# Side-chain replacements in a minibinder against an Mth938-like domain-containing protein

The binder covered a surface of the target, an Mth938-like domain-containing protein from Pseudomonadota, made up of the extended N-terminal segment, a nearby strand and one face of a helix near the C-terminus. Every structure and binding verdict here came from computation, not measurement.

Target sequence: MQLTEQRNEQQLFVRKADATNVVVIDRAFTTSLLLSSSEAVTDFPPRTVDQLDATAIDTILALKPEVVLLGTGMRAVFPAQAVLGEFLRRGIGLETMDNAAAARTFNVLAGEGRRVVAVFLLPG

Starting sequence of the 64-residue minibinder: DPVLFDADIIRSGDRYILLFEDEDGEFRLFTIDTSEVSDDDVPDALDEYFRENEGFYLRPRLLN

Backbone model:
């Protein structure tokens, strides 16, 4: 039985995540970010779910995800039907959860080589 | 006293993934590459490995 710890060798890895703070590798973030296996996008204005507008969705989908993990802070806050409909219309999976769950799920899916984008909504 | 972590085990293709959060709140993820351990024995094998090599205990739970 061989064990290998995932430590950030070939892809971005979330070390900590809560309602106010996300740590990716050696960088800490307190404002909302988008995370793929290869990049962290910090120019992302929404801080709460109700601020996800068409521009925000376009920014997320520009990263060409197969699935989007929407981290909404301390607990899951589900987006409006219009947002859900837009992801459905484009054939992109959207999973809503708290930030810690989004981080854990991101680490698994990115480690499997999936094209995942995690959205972390942060208040800073 | 020994440190005990609740941990999740997920089957991913021909591998297992072990997840837990350590005492500092950091996410830990291990890829487990074995063909010689049955699914039923994976939790006990991991607990033994970490107890022997890392000095802590896991309460592993096999998911999916």
């Amino acid at each position: 039985m061989q064990l290998t710890e995932q430590r950030n060798e070939q892809q971005l890895f979330v070390r900590k995540a809560d309602a106010t703070n996300v740590v990716v590798i050696d960088r800490a973030f307190t404002t909302s970010l988008l995370l793929s296996s290869s990049e962290a996008v910090t120019d992302f204005p929404p801080r709460t779910v109700d601020q996800l507008d068409a521009t925000a969705i376009d920014t997320i989908l520009a990263l060409k995800p197969e699935v989007v993990l929407l981290g909404t802070g301390m607990r899951a806050v589900f987006p409006a039907q219009a947002v859900l409909g837009e992801f459905l219309r484009r054939g992109i999976g959207l999973e809503t959860m708290d930030n810690a769950a989004a981080a854990r799920t991101f680490n698994v899916l990115a480690g499997e080589g999936r094209r995942v984008v995690a959205v972390f909504l942060l208040p800073g | 006293d020994p440190v005990l972590f609740d941990a999740d085990i997920i089957r991913s293709g021909d591998r297992y993934i072990l997840l837990f959060e350590d005492e500092d709140g950091e996410f830990r993820l291990f890829t487990i590459d074995t063909s010689e351990v049955s699914d039923d024995d994976v939790p006990d094998a991991l607990d033994e490995y970490f107890r022997e090599n890392e000095g802590f205990y896991l309460r592993p739970r096999l998911l999916n």

The binder's third strand paired with the target's N-terminal segment through backbone hydrogen bonds. Its first two strands faced the target helix, and its own helix lay against target Met1 and Leu3. Each candidate was made from, and compared with, the best design so far, called the parent. All replacements were in the binder.

## Leu46Glu

The predicted binding call for Leu46Glu was a loss. Leu46, in the binder's helix, had rested against target Met1 and Leu3, and with glutamate there the complex could not be modelled confidently. A carboxylate was probably a poor partner for these nonpolar side chains. The starting design remained the parent.

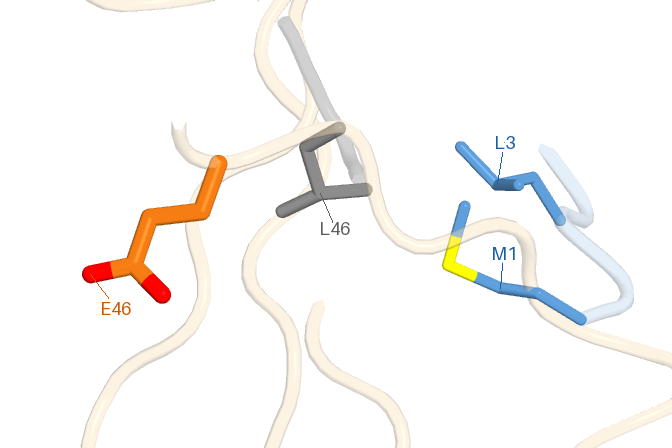
Leu46Glu is laid onto the parent's pose beside target Met1 and Leu3, with the old side chain gray, the new one orange and target residues blue. These views use one predicted model apiece and draw its polar contacts as dashes; the description keeps to bonds found in a majority of the models.

## Gly25Glu and Thr34Val

The candidate with Gly25Glu and Thr34Val was expected to bind about as well as the parent. Binder position 25, in the third strand, only grazed target Arg15 and Lys16 with either residue, so the added charge formed no salt bridge. The loop valine gained a contact with target Met1, without evident benefit. Neither replacement was kept.

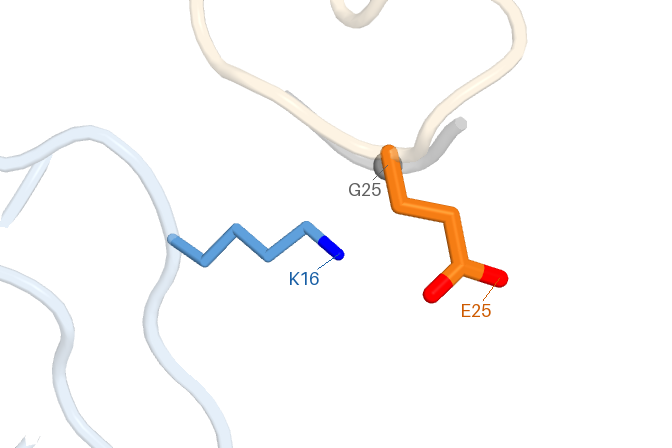
Gly25Glu is shown near target Lys16.

## Asp8Trp, Phe27Leu and Phe30His

As far as predicted binding went, Asp8Trp, Phe27Leu and Phe30His together were severely detrimental. Binder Asp8 had formed a salt bridge with target Arg104. Binder Phe27 had sat between target strand and helix, touching Val14 through Ala17, Ala100, Ala103 and Arg104, while binder Phe30 covered target Leu3 and Glu5. No reliable complex emerged, and the candidate was dropped. Losing the charge or either phenyl ring could have been responsible.

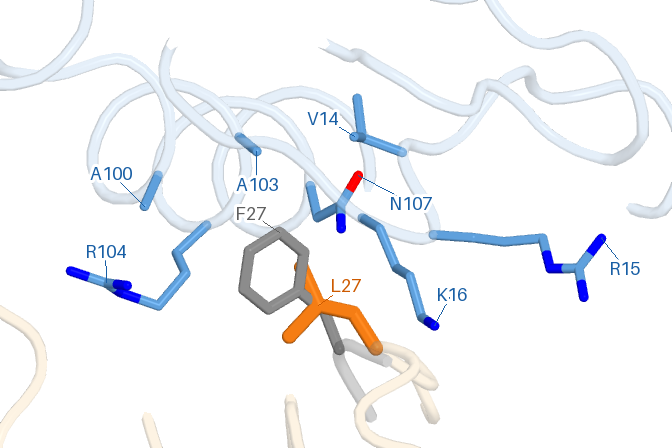
Phe27Leu is shown among target Val14, Arg15, Lys16, Ala100, Ala103, Arg104 and Asn107.

## Arg11Lys, Leu19Thr and Ile32Leu

For Arg11Lys, Leu19Thr and Ile32Leu, the computed verdict was neutral. Binder position 11 made no lasting target contact with either residue. The smaller, more polar Thr19 gave up the contact with target Val108, while Leu32 stayed against target Met1 and Leu3. The parent was retained.

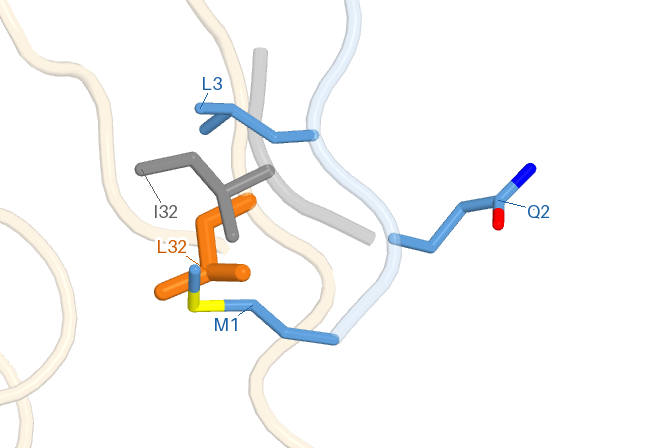
Ile32Leu is shown beside target Met1, Gln2 and Leu3.

## Phe27Asp, Phe30Asn and Asp33Thr

With Phe27Asp, Phe30Asn and Asp33Thr, the binder was predicted to hold the target far more loosely. All three lay in the third strand, where Asp33 had shared a backbone hydrogen bond with target Gln2. The candidate could not be placed with confidence and was discarded. Exchanging two aromatic rings for short polar groups probably removed much of the strand's nonpolar packing.

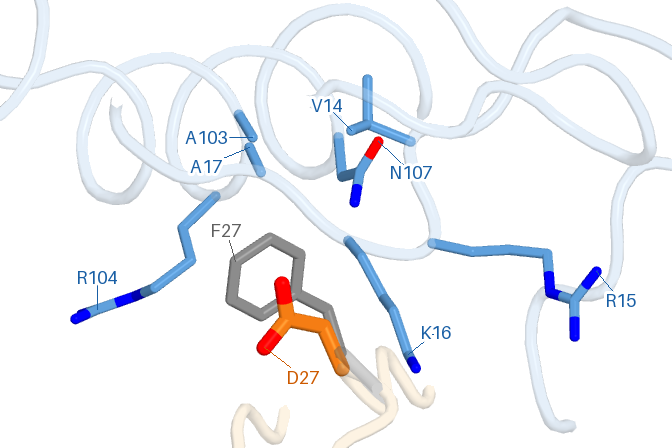
Phe27Asp is laid onto the parent's pose among target Val14 through Ala17, Ala103, Arg104 and Asn107.

## Ile32Leu

The predicted binding call for Ile32Leu alone was a gain. Both isomers touched target Met1 and Leu3, but the surroundings shifted. Binder Phe30 reached target Thr4, and binder Glu36 met target Met1 and hydrogen-bonded to the Gln2 backbone. Binder Asp33 lost its bond to target Gln2, and binder Ala45 left Met1.

Moving the side-chain branch away from the backbone may have let the strand settle more favorably. The earlier neutral candidate containing Leu32 suggested that Leu19Thr or Arg11Lys had offset this benefit. The Ile32Leu design became the parent.

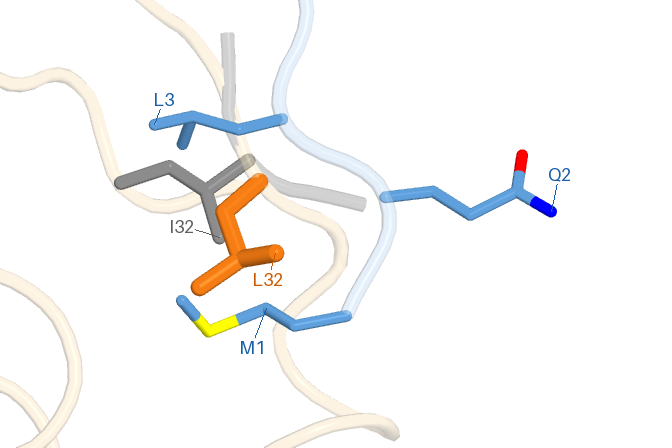
Ile32Leu is shown with target Met1, Gln2 and Leu3.

## Leu4Val, Asp33Pro and Asp47Arg

The candidate with Leu4Val, Asp33Pro and Asp47Arg was expected to bind more tightly than the parent. Binder Asp33 no longer had a stable contact, whereas Pro33 lay against target Gln2. Proline restricts the backbone and may also have steadied this end of the strand. Binder positions 4 and 47 stayed off the interface, but indirect contributions could not be excluded. All three replacements were carried forward.

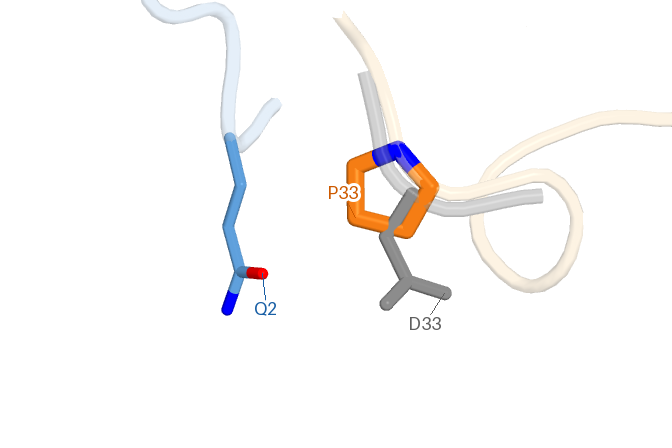
Asp33Pro is shown beside target Gln2.

## Asp22Leu, Glu26Arg and Leu46Glu

For modelled binding, the combination of Asp22Leu, Glu26Arg and Leu46Glu was strongly detrimental. Binder Asp22 had no regular target partner, but Glu26 had paired with target Arg15 and touched Lys16, where an arginine would face like charges. Leu46Glu, already unfavorable alone, again removed a nonpolar partner of target Leu3. No dependable binding arrangement was found, and the parent stood.

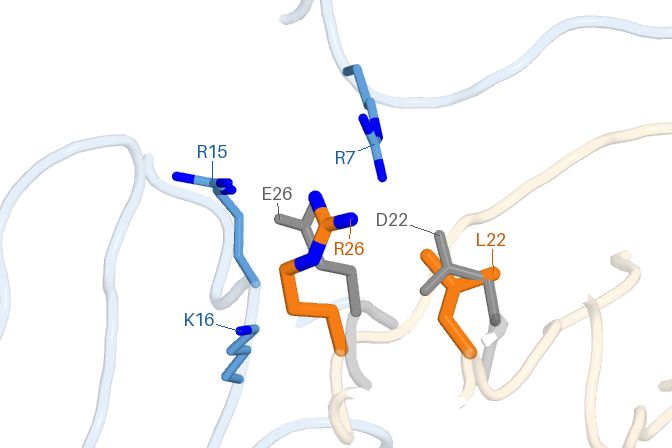
Glu26Arg and Asp22Leu are laid onto the parent's pose with target Arg7, Arg15 and Lys16.

## Phe27Arg and Glu36Ala

The computed verdict on Phe27Arg with Glu36Ala was a large destabilization of binding. Arginine put a positive charge where the phenyl ring had lain among target Arg15, Lys16 and Arg104, a likely source of repulsion. Alanine also shortened a loop side chain that had touched target Met1 and Gln2. The complex was too uncertain for new contacts to be read, and neither replacement was kept.

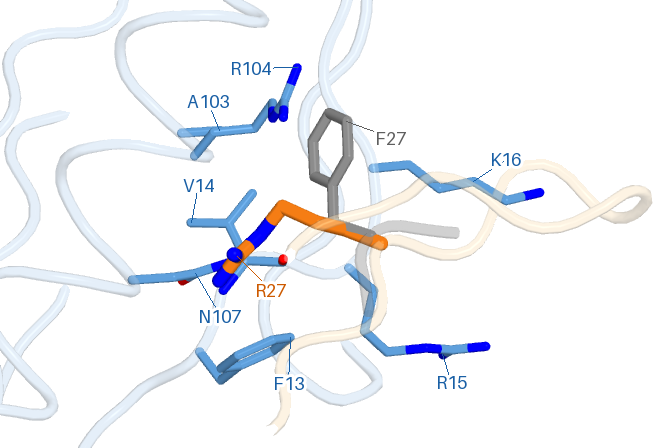
Phe27Arg is laid onto the parent's pose among target Phe13 through Lys16, Ala103, Arg104 and Asn107.

## Glu23Gln

With Glu23Gln, the binder was predicted to hold the target much as the parent did. This loop position had no persistent target contact before or after, which probably explained why its charge mattered little. The parent was retained.

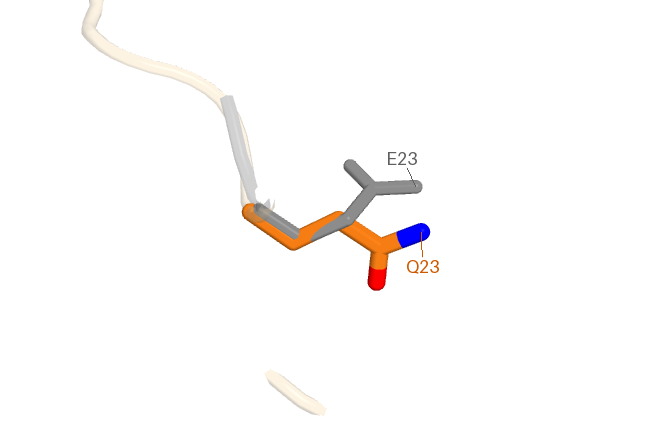
Glu23Gln is shown with no target residue close enough to draw.

## Pro60Ala

The predicted binding call for Pro60Ala was no appreciable change. Neither proline nor alanine engaged the target from this site in the fourth strand, and the replacement was not kept.

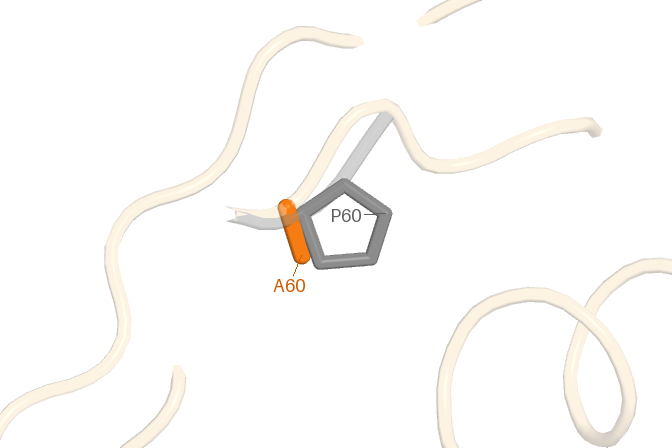
Pro60Ala is shown with no target residue in drawing range.

## Leu19Phe, Glu26Asp and Glu36Asp

The candidate with Leu19Phe, Glu26Asp and Glu36Asp was expected to bind less tightly than the parent. Phe19 still touched target Val108, and Asp26 formed salt bridges with both target Arg15 and Lys16. Asp36 stayed against target Met1 and traded packing on Gln2 for a hydrogen bond to its backbone. These contacts did not explain the loss. The candidate was set aside.

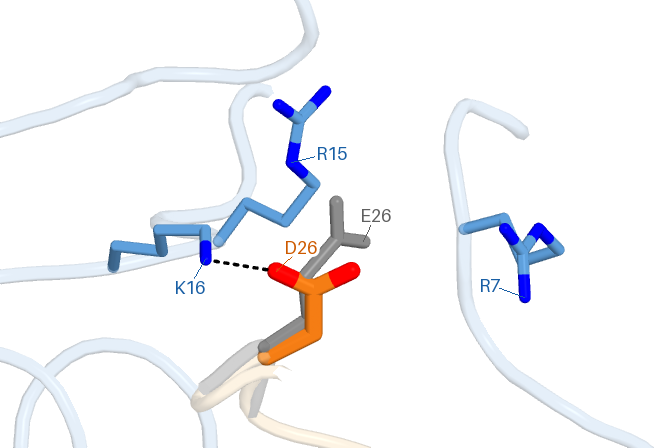
Glu26Asp is shown with target Arg7, Arg15 and Lys16.

## Phe30Tyr, Leu32Gly and Phe50Trp

In terms of predicted binding, Phe30Tyr, Leu32Gly and Phe50Trp together were highly detrimental. All three original side chains had gathered around target Leu3, and the candidate gave no trustworthy complex. Glycine may have left a cavity and loosened the strand, while the larger aromatics may have crowded the cluster. The parent was unchanged.

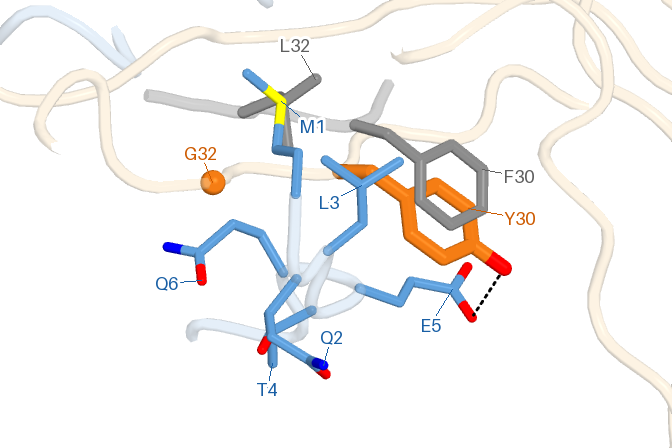
Phe30Tyr and Leu32Gly are shown along target Met1 through Gln6.

## Asp40Glu

For Asp40Glu, the computed verdict was neutral. The replacement lengthened an acidic side chain in the binder's helix, and neither form made lasting contact with the target. The parent was retained.

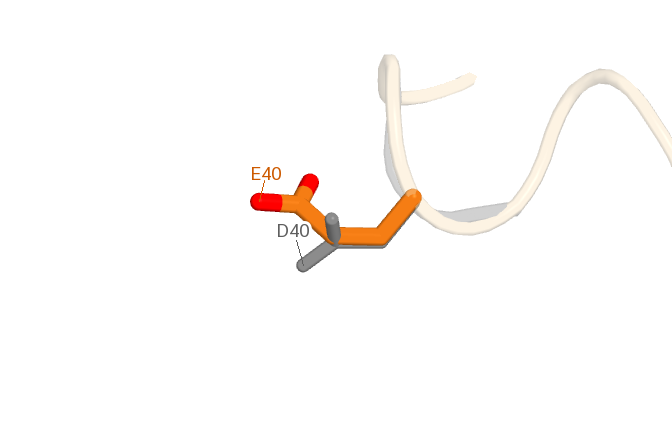
Asp40Glu is shown with no target residue near enough to include.

## Val4Leu, Leu32Ile and Pro33Asp

With Val4Leu, Leu32Ile and Pro33Asp, the binder was predicted to hold the target more loosely. All three restored starting residues. Ile32 still touched target Met1 and Leu3, and Asp33 regained its backbone hydrogen bond with target Gln2, but binder Glu36 lost its packing on Met1 and Gln2. The result fitted a preference for Leu32 and Pro33, without separating the three effects. The reversions were rejected.

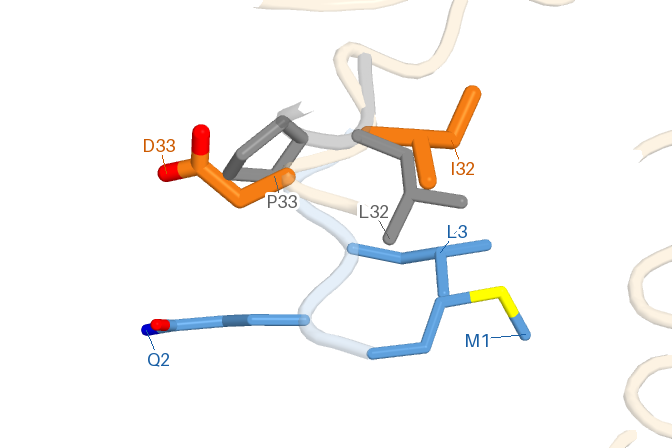
Leu32Ile and Pro33Asp are shown beside target Met1, Gln2 and Leu3.

## Leu19Lys and Phe30Tyr

The predicted binding call for Leu19Lys with Phe30Tyr was a large loss. Lysine brought a charge to the position facing nonpolar target Val108, and tyrosine added a hydroxyl to the ring covering target Leu3, Thr4 and Glu5. Burying either group could have been costly, and neither replacement was tried alone. The candidate could not be positioned reliably and was dropped.

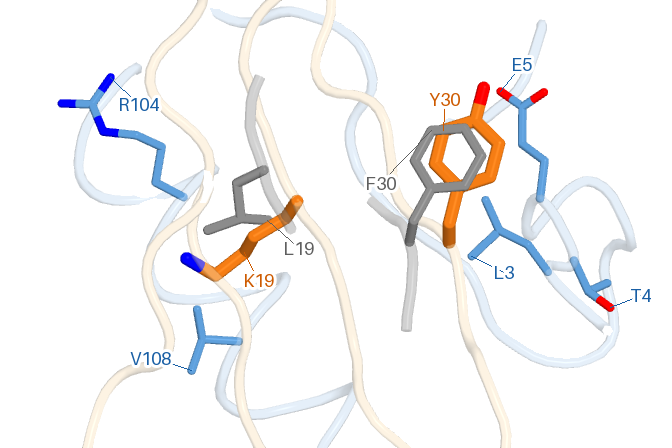
Phe30Tyr and Leu19Lys are shown with target Leu3, Thr4, Glu5, Arg104 and Val108.

## Ser12Arg and Asp40Glu

The candidate with Ser12Arg and Asp40Glu was expected to bind more tightly than the parent. Ser12, in the binder's first strand, had hydrogen-bonded to target Glu112. The longer Arg12 formed a salt bridge with that glutamate and lay against both it and target Val108, apparently outweighing the like charge of nearby target Arg114. Binder Glu40 remained off the interface and had been neutral alone, so the gain most likely came from Arg12. Both replacements were kept.

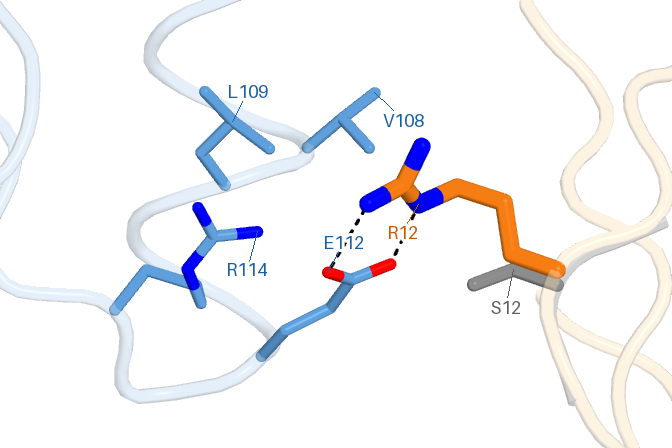
Ser12Arg is shown with target Val108, Leu109, Glu112 and Arg114.

## The resulting design

The best design carried Leu4Val, Ser12Arg, Ile32Leu, Asp33Pro, Asp40Glu and Asp47Arg. Its interface was modelled with confidence, and it was predicted to bind far better than the start.

Final sequence: DPVVFDADIIRRGDRYILLFEDEDGEFRLFTLPTSEVSDEDVPDALREYFRENEGFYLRPRLLN

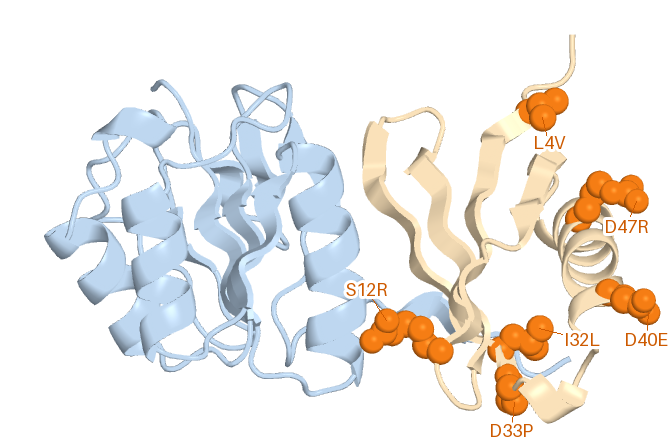
The final complex is shown with the target pale blue, the binder pale orange and the side chains that differ from the start as orange spheres.

## What the predictions favored

The predictions favored a binder strand paired with the target's N-terminal segment and surrounded by nonpolar side chains. Binder Phe27 filled the site between target strand and helix, while binder Phe30, Leu32, Leu46, Tyr49 and Phe50 enclosed target Leu3. Leucine was preferred to isoleucine at binder position 32, and Pro33 belonged to a favorable combination. Binder Leu19 and the unvaried Ile17 and Leu29 covered target Val108.

Around this core, the favored design matched charges: binder Asp8 with target Arg104, Glu26 with target Arg15, Arg28 with target Glu5, and Arg12 with target Glu112. The last pairing had the most direct support.

The predictions disfavored glutamate at binder position 46 and every candidate that replaced Phe27 or Phe30, although those rings were only changed alongside other residues. With the same caveat, they argued against Lys19, Arg26 and Gly32 in the binder. Single replacements away from the interface made little difference to predicted binding.